User: The target is a YraN family protein from Coriobacteriia, possibly a single domain of it: MADDLKTGDRMARAAMTTEPMAKKIAERYLASRGYEILARDWRCGGESVDIVAKDGDVAVLVDVAAGGGELGGEFAEVEAAADRLVRAAELFCDRFDIERGACRIDCLRFRLRDRDHATIRHYIGAGGVEPAC

The starting nanobody is: QVQLVESGGGSVQAGGSLRLSCAASGYSISTAMMAWFRQAPGKGDERVAVITNFLSKINYADSVKGRFTISQDNAKNTVYLQMNSLKPEDTALYYCASLPLNSDSLGYSNWGQGTQVTVSS

This is the structural model for those sequences.
């Protein structure tokens, strides 16, 4: 029921209406950068990841959101999102028997300028999981 | 609905070779981690080989390195285990398991029933 979303209702509604389009935009962007899309809406152990992709030999867990705030607030929001995905990255690496350094967390934040154009900010290596050196 | 079926087991003398197959149905293994396990009489399970083809990773147990080779044919939806230089201690029930990338199960989500390998002296 709509009343259940009292404090975040406008943001929840905006996220719901743009989330499928946001993921399509993100997939198109990642593919244009040479990433291979491996999965959408990956779930493990109560964790959830919007997109799992591959950048060369590195697995990339991608958090996707429409931009909705000032840029300063976006940095803090991205850091928090990346922190929430640290456990997902650990589970992914344990599950698929890969080194932690071969798994990376990225965040994509986009803002629609119109139906056909978006500004995309790509935060590579957000969070605490480091690529293999 | 989802099924893994092993084949290729049998009896062979020490030093011989066998090739096991694990055919999957009901889903594509192209984005799955695939593994071969074995269970010898009176012993626990051992994961002898694992392939995560979509991440270009292969790992072997120390006990089989250099003798066993795992491979995957996505067109046939099948994983293979080539076993060379077989020893009596390789005698076991061999079975495959899969963990699709889009599975939310805590461990391997699908298991085969196995194929027996017996290596005589």
């Amino acid at each position: 029921m709509a009343d259940d979303l009292k404090t975040g209702d406008r943001m929840a509604r905006a996220a719901m209406t743009t989330e499928p389009m946001a993921k399509k935009i993100a997939e198109r962007y990642l593919a244009s950068r040479g990433y291979e899309i491996l999965a959408r809406d990956w779930r493990c152990g109560g964790e959830s990841v919007d997109i799992v992709a591959k950048d060369g030999d590195v697995a990339v867990l991608v958090d996707v959101a429409a931009g909705g705030g000032e840029l300063g607030g976006e940095f803090a929001e991205v850091e928090a999102a990346a922190d929430r995905l640290v456990r997902a990255a650990e589970l992914f690496c344990d599950r698929f028997d890969i080194e932690r350094g071969a798994c990376r967390i990225d965040c994509l934040r986009f803002r629609l300028r119109d139906r056909d154009h978006a500004t995309i900010r790509h935060y590579i290596g957000a969070g605490g999981v480091e690529p293999a050196c | 609905q989802v099924q893994l079926v092993e084949s290729g087991g049998g009896s062979v003398q020490a030093g011989g070779s066998l090739r096991l197959s694990c055919a999957a149905s009901g889903y594509s293994i192209s984005t799955a981690m695939m593994a071969w396990f074995r269970q010898a009489p009176g012993k626990g399970d051992e994961r002898v080989a694992v392939i995560t083809n979509f991440l270009s990773k292969i790992n072997y147990a120390d006990s089989v390195k250099g003798r066993f080779t795992i491979s995957q044919d996505n067109a046939k939806n099948t994983v293979y285990l080539q076993m060379n230089s077989l020893k009596p201690e390789d005698t076991a029930l061999y079975y495959c398991a899969s963990l699709p990338l889009n599975s939310d199960s805590l461990g391997y989500s699908n298991w085969g029933q196995g194929t027996q390998v017996t290596v005589s002296s």

How does it sit on the target?

Advisor: The structures and binding effects here are all model predictions, so experiments might show otherwise. Numbering runs sequentially along each chain, without an antibody scheme.

The nanobody covers a target helix bearing Phe92, Arg95 and Phe96, the loop residues Asp97 and Ile98, and strands carrying Leu38, Ala39, Trp42 and Lys54. Met33 of CDR1 lies against the helix. CDR2 packs through Phe54, Leu55 and Lys57, and CDR3 through Leu99, Leu101 and Asp104. Framework Arg47 forms a salt bridge with the target's Asp97.

User: What does Ser103Asp do in the nanobody's CDR3?

Advisor: It is predicted to be harmless, with no gain. Both residues hydrogen-bond to the target's Arg95 through their backbone, which may be why the side chain matters little. The starting design remains the template, the best design so far, on which each mutant is built.

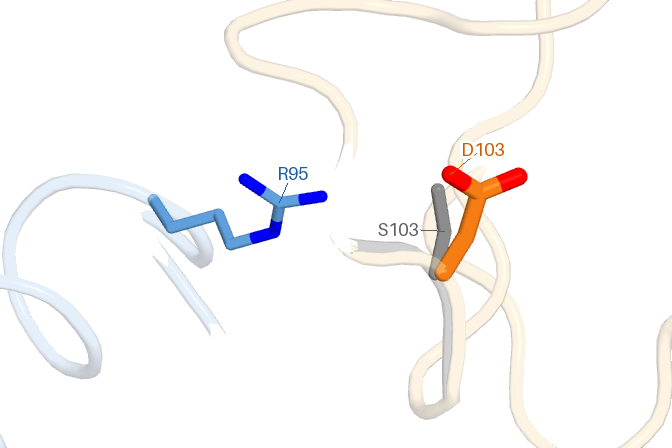
Ser103Asp beside Arg95, with the old side chain gray, the new one orange and target residues blue. Dashes in these pictures mark polar contacts in a single prediction; the text follows the consensus of the predictions, so the two can differ.

User: And Phe54Ala with Leu101Ala?

Advisor: This mutant ranks far worse and has no reliable pose. In the template, Phe54 packs on the target's Leu38 and Phe96, while Leu101 touches those along with Ala39, Trp42 and Phe92. Alanines probably leave this hydrophobic patch uncovered, though the blame cannot be divided between them.

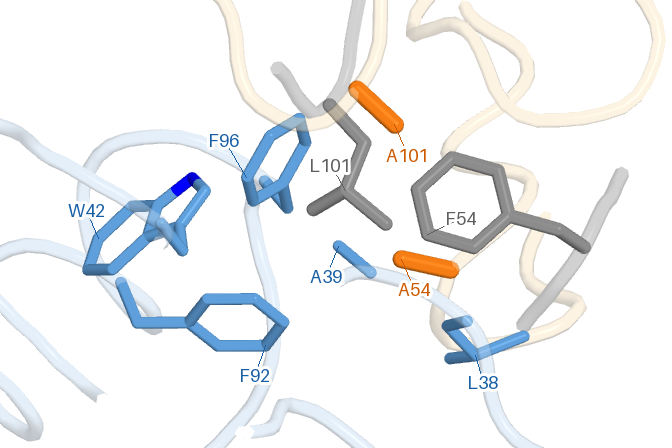
Phe54Ala and Leu101Ala, laid onto the template's pose, with target Leu38, Ala39, Trp42, Phe92 and Phe96.

User: What about Met33Tyr with Ser105Tyr?

Advisor: The pair is predicted to impair binding severely. Met33 rests on the target's Arg95 and Phe96, and the backbone of Ser105 bonds to Arg95, but the mutant cannot be placed with confidence. Either bulky ring might crowd the helix.

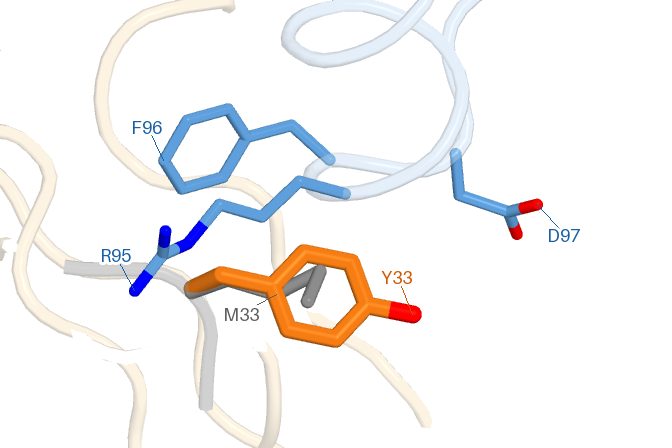
Met33Tyr with target Arg95, Phe96 and Asp97.

User: How does Phe54Leu with Ser103Leu fare?

Advisor: It ranks far worse, and its position is uncertain. Leucine may cover the target's Leu38 and Phe96 less well than the ring of Phe54, or it may disturb the loop at 103, which bonds to Arg95. This pair cannot separate those explanations.

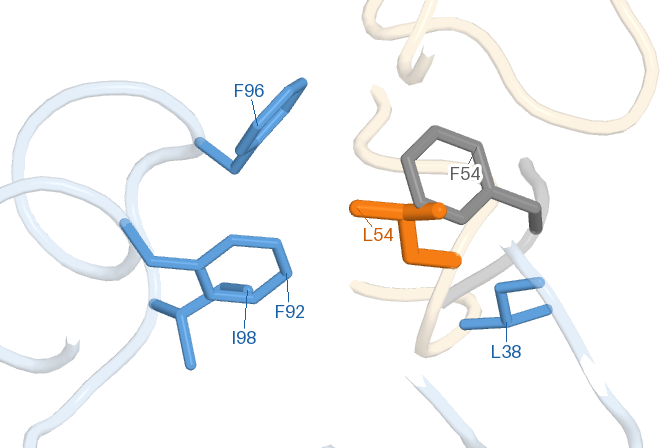
Phe54Leu with target Leu38, Phe92, Phe96 and Ile98.

User: And Leu55Thr?

Advisor: This mutation alone is predicted to be very harmful. Leu55 packs against the target's Phe92 and Ile98, and no convincing pose emerges with threonine. A shorter, more polar side chain probably cannot fill that greasy space.

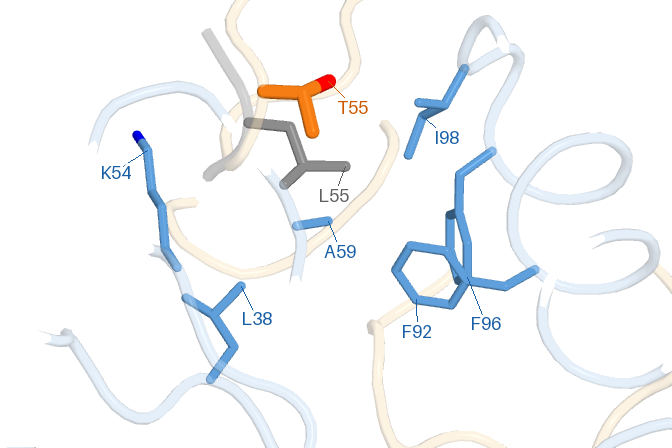
Leu55Thr with target Leu38, Lys54, Ala59, Phe92, Phe96 and Ile98.

User: What happens with Asn102Ser?

Advisor: The ranking hardly moves. Asn102 only grazes the target's Ala39, Arg40 and Trp42, and serine makes no lasting contact, so there seems little to lose.

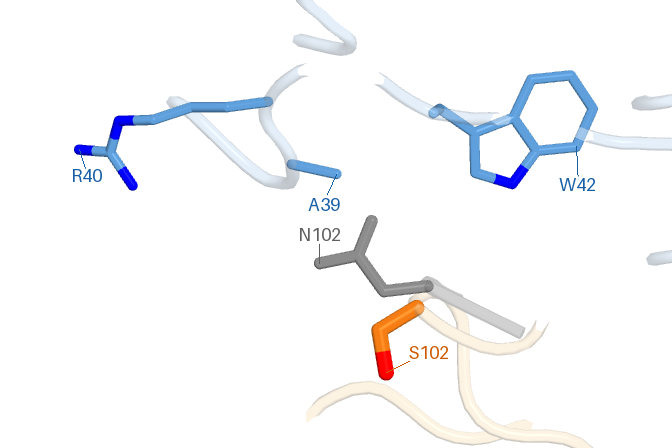
Asn102Ser with target Ala39, Arg40 and Trp42.

User: And Ser105Asp?

Advisor: It is predicted to be harmless. The backbone hydrogen bond to the target's Arg95 persists and, as at 103, a nearby negative charge brings no evident benefit. The template is still the starting design.

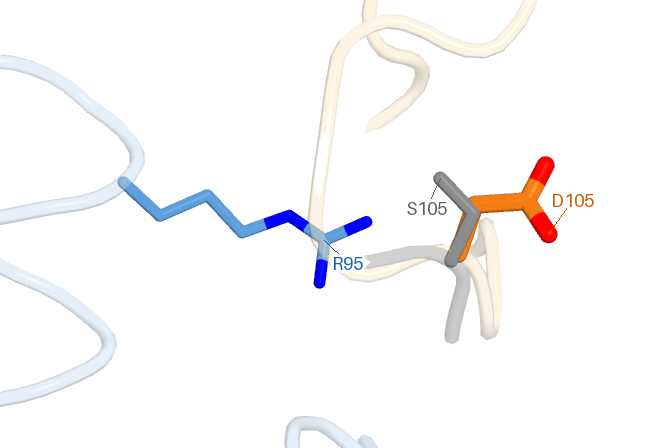
Ser105Asp beside target Arg95.

User: What does Leu101Ile do?

Advisor: It is predicted to boost binding, and the mutant becomes the template. Isoleucine keeps the packing on the target's Leu38, Ala39, Phe92 and Phe96 and the backbone bond to Trp42, though it no longer packs on that tryptophan. The contacts do not explain the gain. Branching closer to the backbone might fit the patch better or steady the loop.

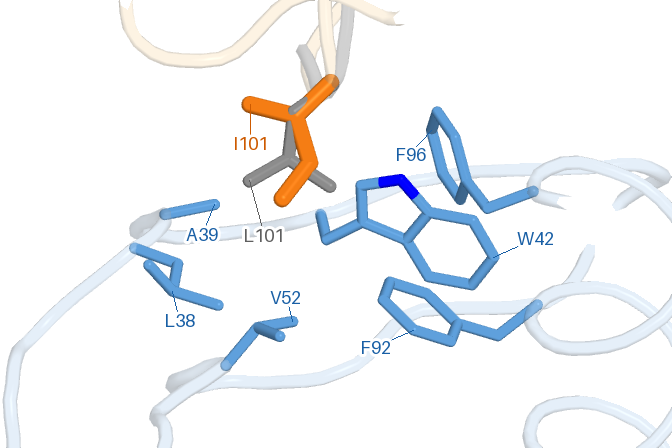
Leu101Ile with target Leu38, Ala39, Trp42, Val52, Phe92 and Phe96.

User: And Ile101Asn?

Advisor: Asparagine is predicted to diminish binding sharply, leaving no dependable pose. Ile101 sits among nonpolar target side chains, including Leu38, Phe92 and Phe96, where an amide would probably give up water without finding hydrogen-bond partners.

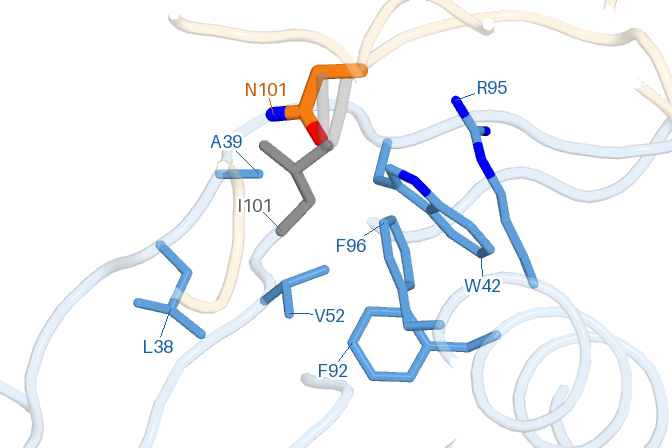
Ile101Asn with target Leu38, Ala39, Trp42, Val52, Phe92, Arg95 and Phe96.

User: How about Leu99Glu?

Advisor: It ranks worse. Leu99 packs on the target's Arg95 and Phe96. Glutamate stays against Arg95 and adds a salt bridge to it, but loses Phe96. The charge pair apparently does not repay the lost hydrophobic contact.

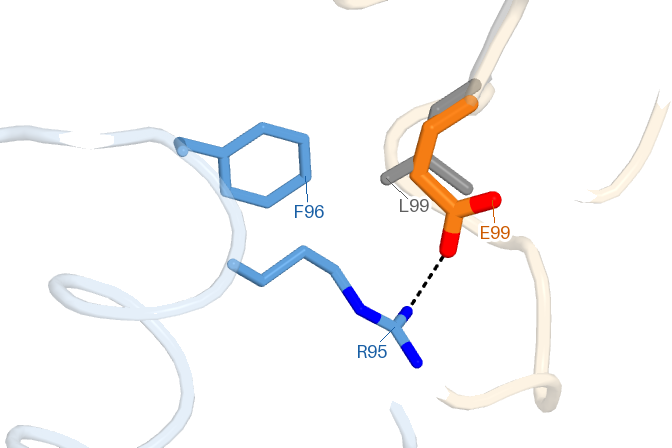
Leu99Glu with target Arg95 and Phe96.

User: What about Ile101Tyr?

Advisor: Tyrosine is predicted to be very harmful, and the complex becomes uncertain. The space Ile101 occupies between the target's strand and helix may be too tight for a ring with a hydroxyl. Taken with the asparagine result, this suggests that both size and polarity matter here.

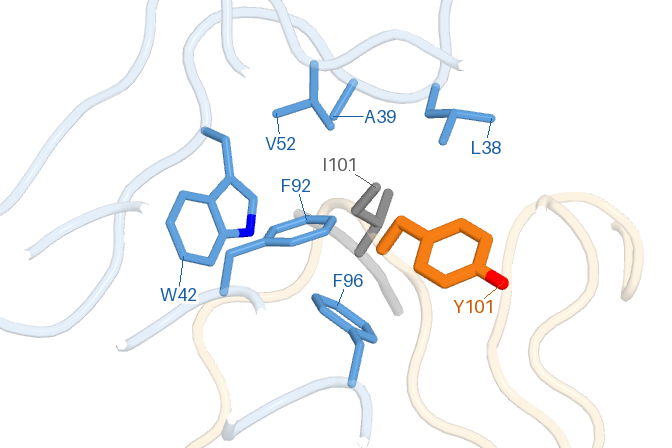
Ile101Tyr with target Leu38, Ala39, Trp42, Val52, Phe92 and Phe96.

User: And Met33Leu?

Advisor: This mutant ranks about level with the template, which stays. Leucine packs on the target's Phe96 as methionine does, a like-for-like hydrophobic swap. In CDR2, Phe54 picks up the target's Phe92, while Leu55 trades it for the target's Lys54.

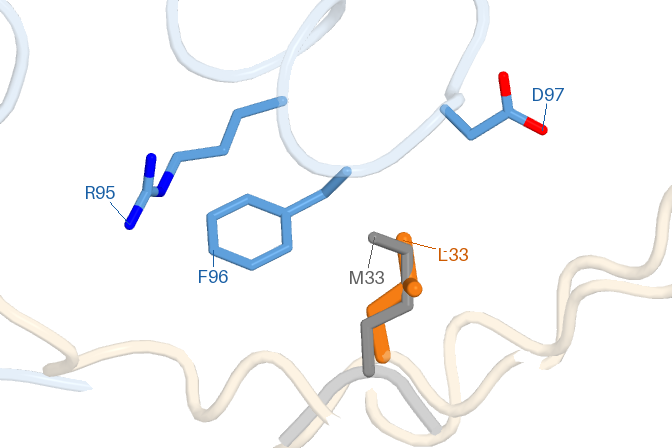
Met33Leu with target Arg95, Phe96 and Asp97.

User: What if Met33Leu comes with Leu106Pro?

Advisor: Together they are predicted to improve binding, and both enter the template. Leu33 again packs on the target's Phe96, with the same CDR2 shifts, and residue 106 only brushes Arg95 before and after. Since Met33Leu alone is neutral, proline seems to make the difference, by itself or with Leu33. It may stiffen CDR3, but the contacts do not reveal a cause.

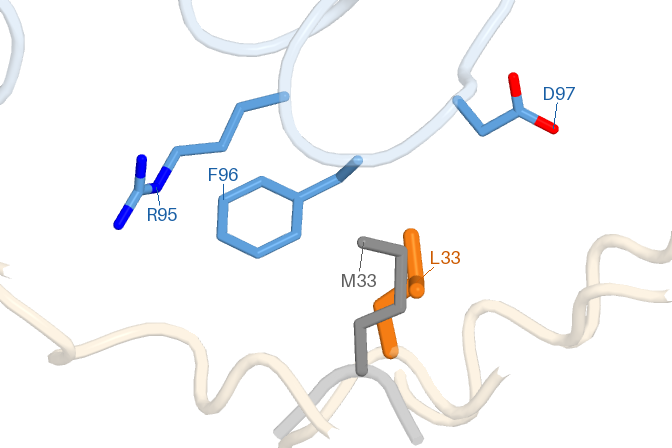
Met33Leu, from the mutant also carrying Leu106Pro, with target Arg95, Phe96 and Asp97.

User: What does Asn53Thr do?

Advisor: It ranks better and is carried into the template. Neither residue holds a steady contact with the target, but nearby Leu55 moves off the target's Ala59 and onto its Asp57. The effect is presumably indirect, perhaps through the shape of CDR2.

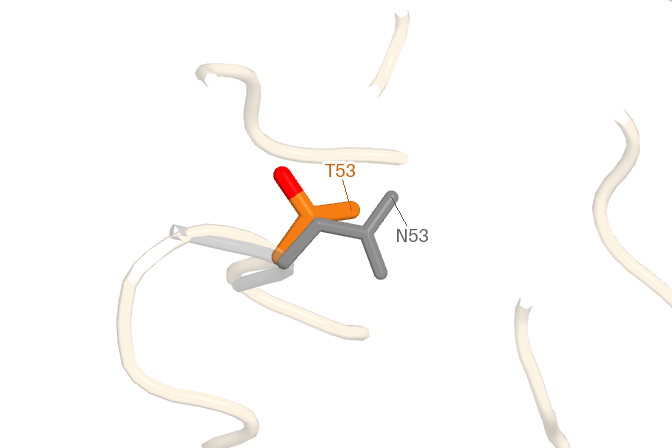
Asn53Thr, with no target residue close enough to be drawn.

User: And Tyr108Phe?

Advisor: Removing the hydroxyl is predicted to be harmless, without displacing the template. Neither ring has a stable target contact. Elsewhere, Phe54 gains packing on the target's Ile98 and Arg47 loses its salt bridge to Asp97, with little net effect.

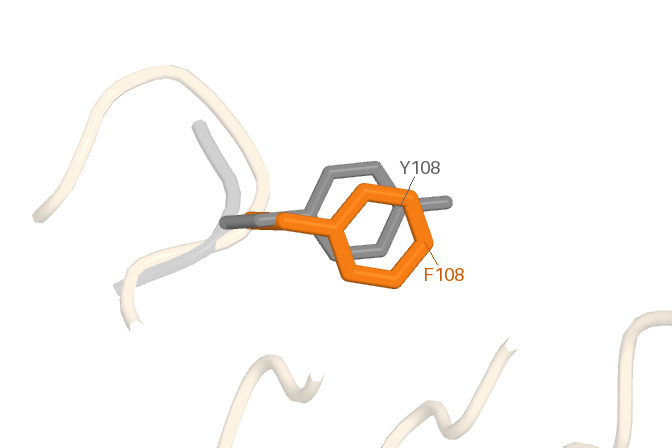
Tyr108Phe, with no target residue near enough to be shown.

User: How does Ser105Ala fare?

Advisor: It ranks about the same and is not kept. Alanine preserves the backbone bond to the target's Arg95, so the serine hydroxyl appears dispensable. The target's Ile98 gains contact with the nanobody's Phe54 and loses it with Lys57.

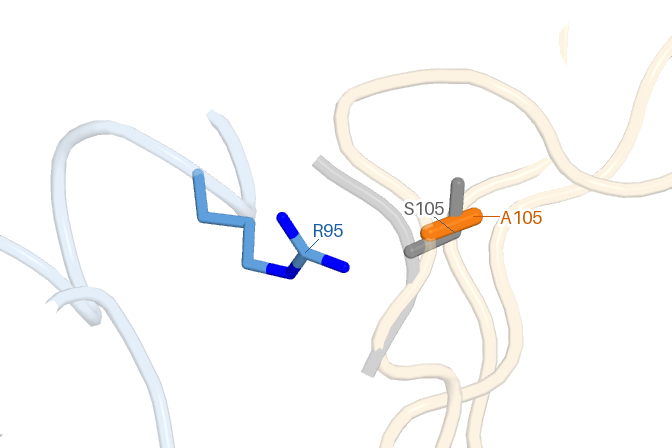
Ser105Ala beside target Arg95.

User: And Phe54Asp with Asp104Glu?

Advisor: The pair is predicted to impair binding greatly, with no trustworthy pose. In the template, Phe54 covers the target's Leu38, Phe92 and Phe96 and bonds through its backbone to the target's Lys54, whereas Asp104 hardly touches Arg95. A charge on the hydrophobic patch is the likelier cause, though neither mutation is seen alone.

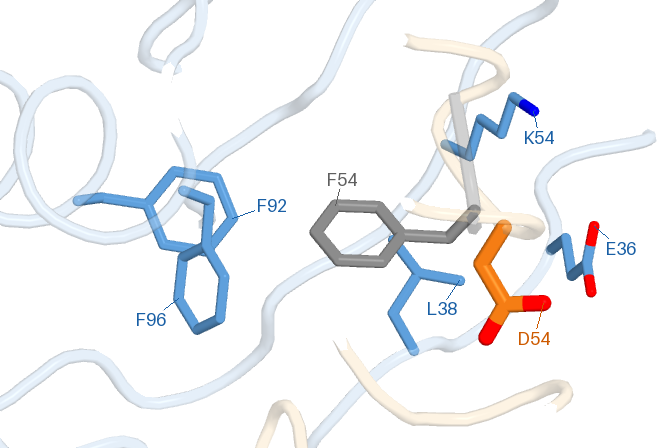
Phe54Asp with target Glu36, Leu38, Lys54, Phe92 and Phe96.

User: Which design comes out best overall?

Advisor: The one carrying Met33Leu, Asn53Thr, Leu101Ile and Leu106Pro ranks far better than the start and has a confidently predicted interface. Its sequence is: QVQLVESGGGSVQAGGSLRLSCAASGYSISTALMAWFRQAPGKGDERVAVITTFLSKINYADSVKGRFTISQDNAKNTVYLQMNSLKPEDTALYYCASLPINSDSPGYSNWGQGTQVTVSS

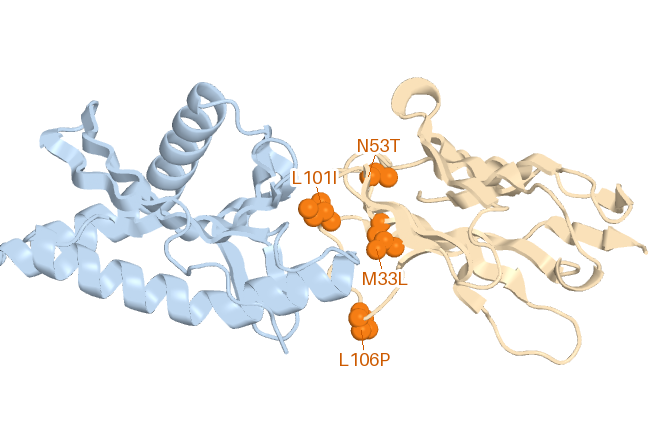
The whole final complex, with the target pale blue, the nanobody pale orange and side chains that differ from the start as orange spheres.

User: So what does this target want from a binder?

Advisor: The predictions favor hydrophobic cover over the target's Leu38, Phe92, Phe96 and Ile98. On the nanobody, that means a medium aliphatic side chain at 101, preferably isoleucine, leucines at 55 and 99, and leucine or methionine at 33. Phenylalanine looks worth keeping at 54, although its replacements all come paired with other mutations.

Around this core, the nanobody's Thr52 bonds to the backbone of the target's Phe96, and its Asn59 and Arg47 engage Asp97. Positions 103 and 105 reach the target's Arg95 through their backbone and tolerate the small residues tried. Thr53, and Pro106 alongside Leu33, are favored despite little or no direct contact.

The changes to avoid are polar or oversized residues at 101, a shorter polar one at 55, and trading the hydrophobic contact at 99 for a salt bridge.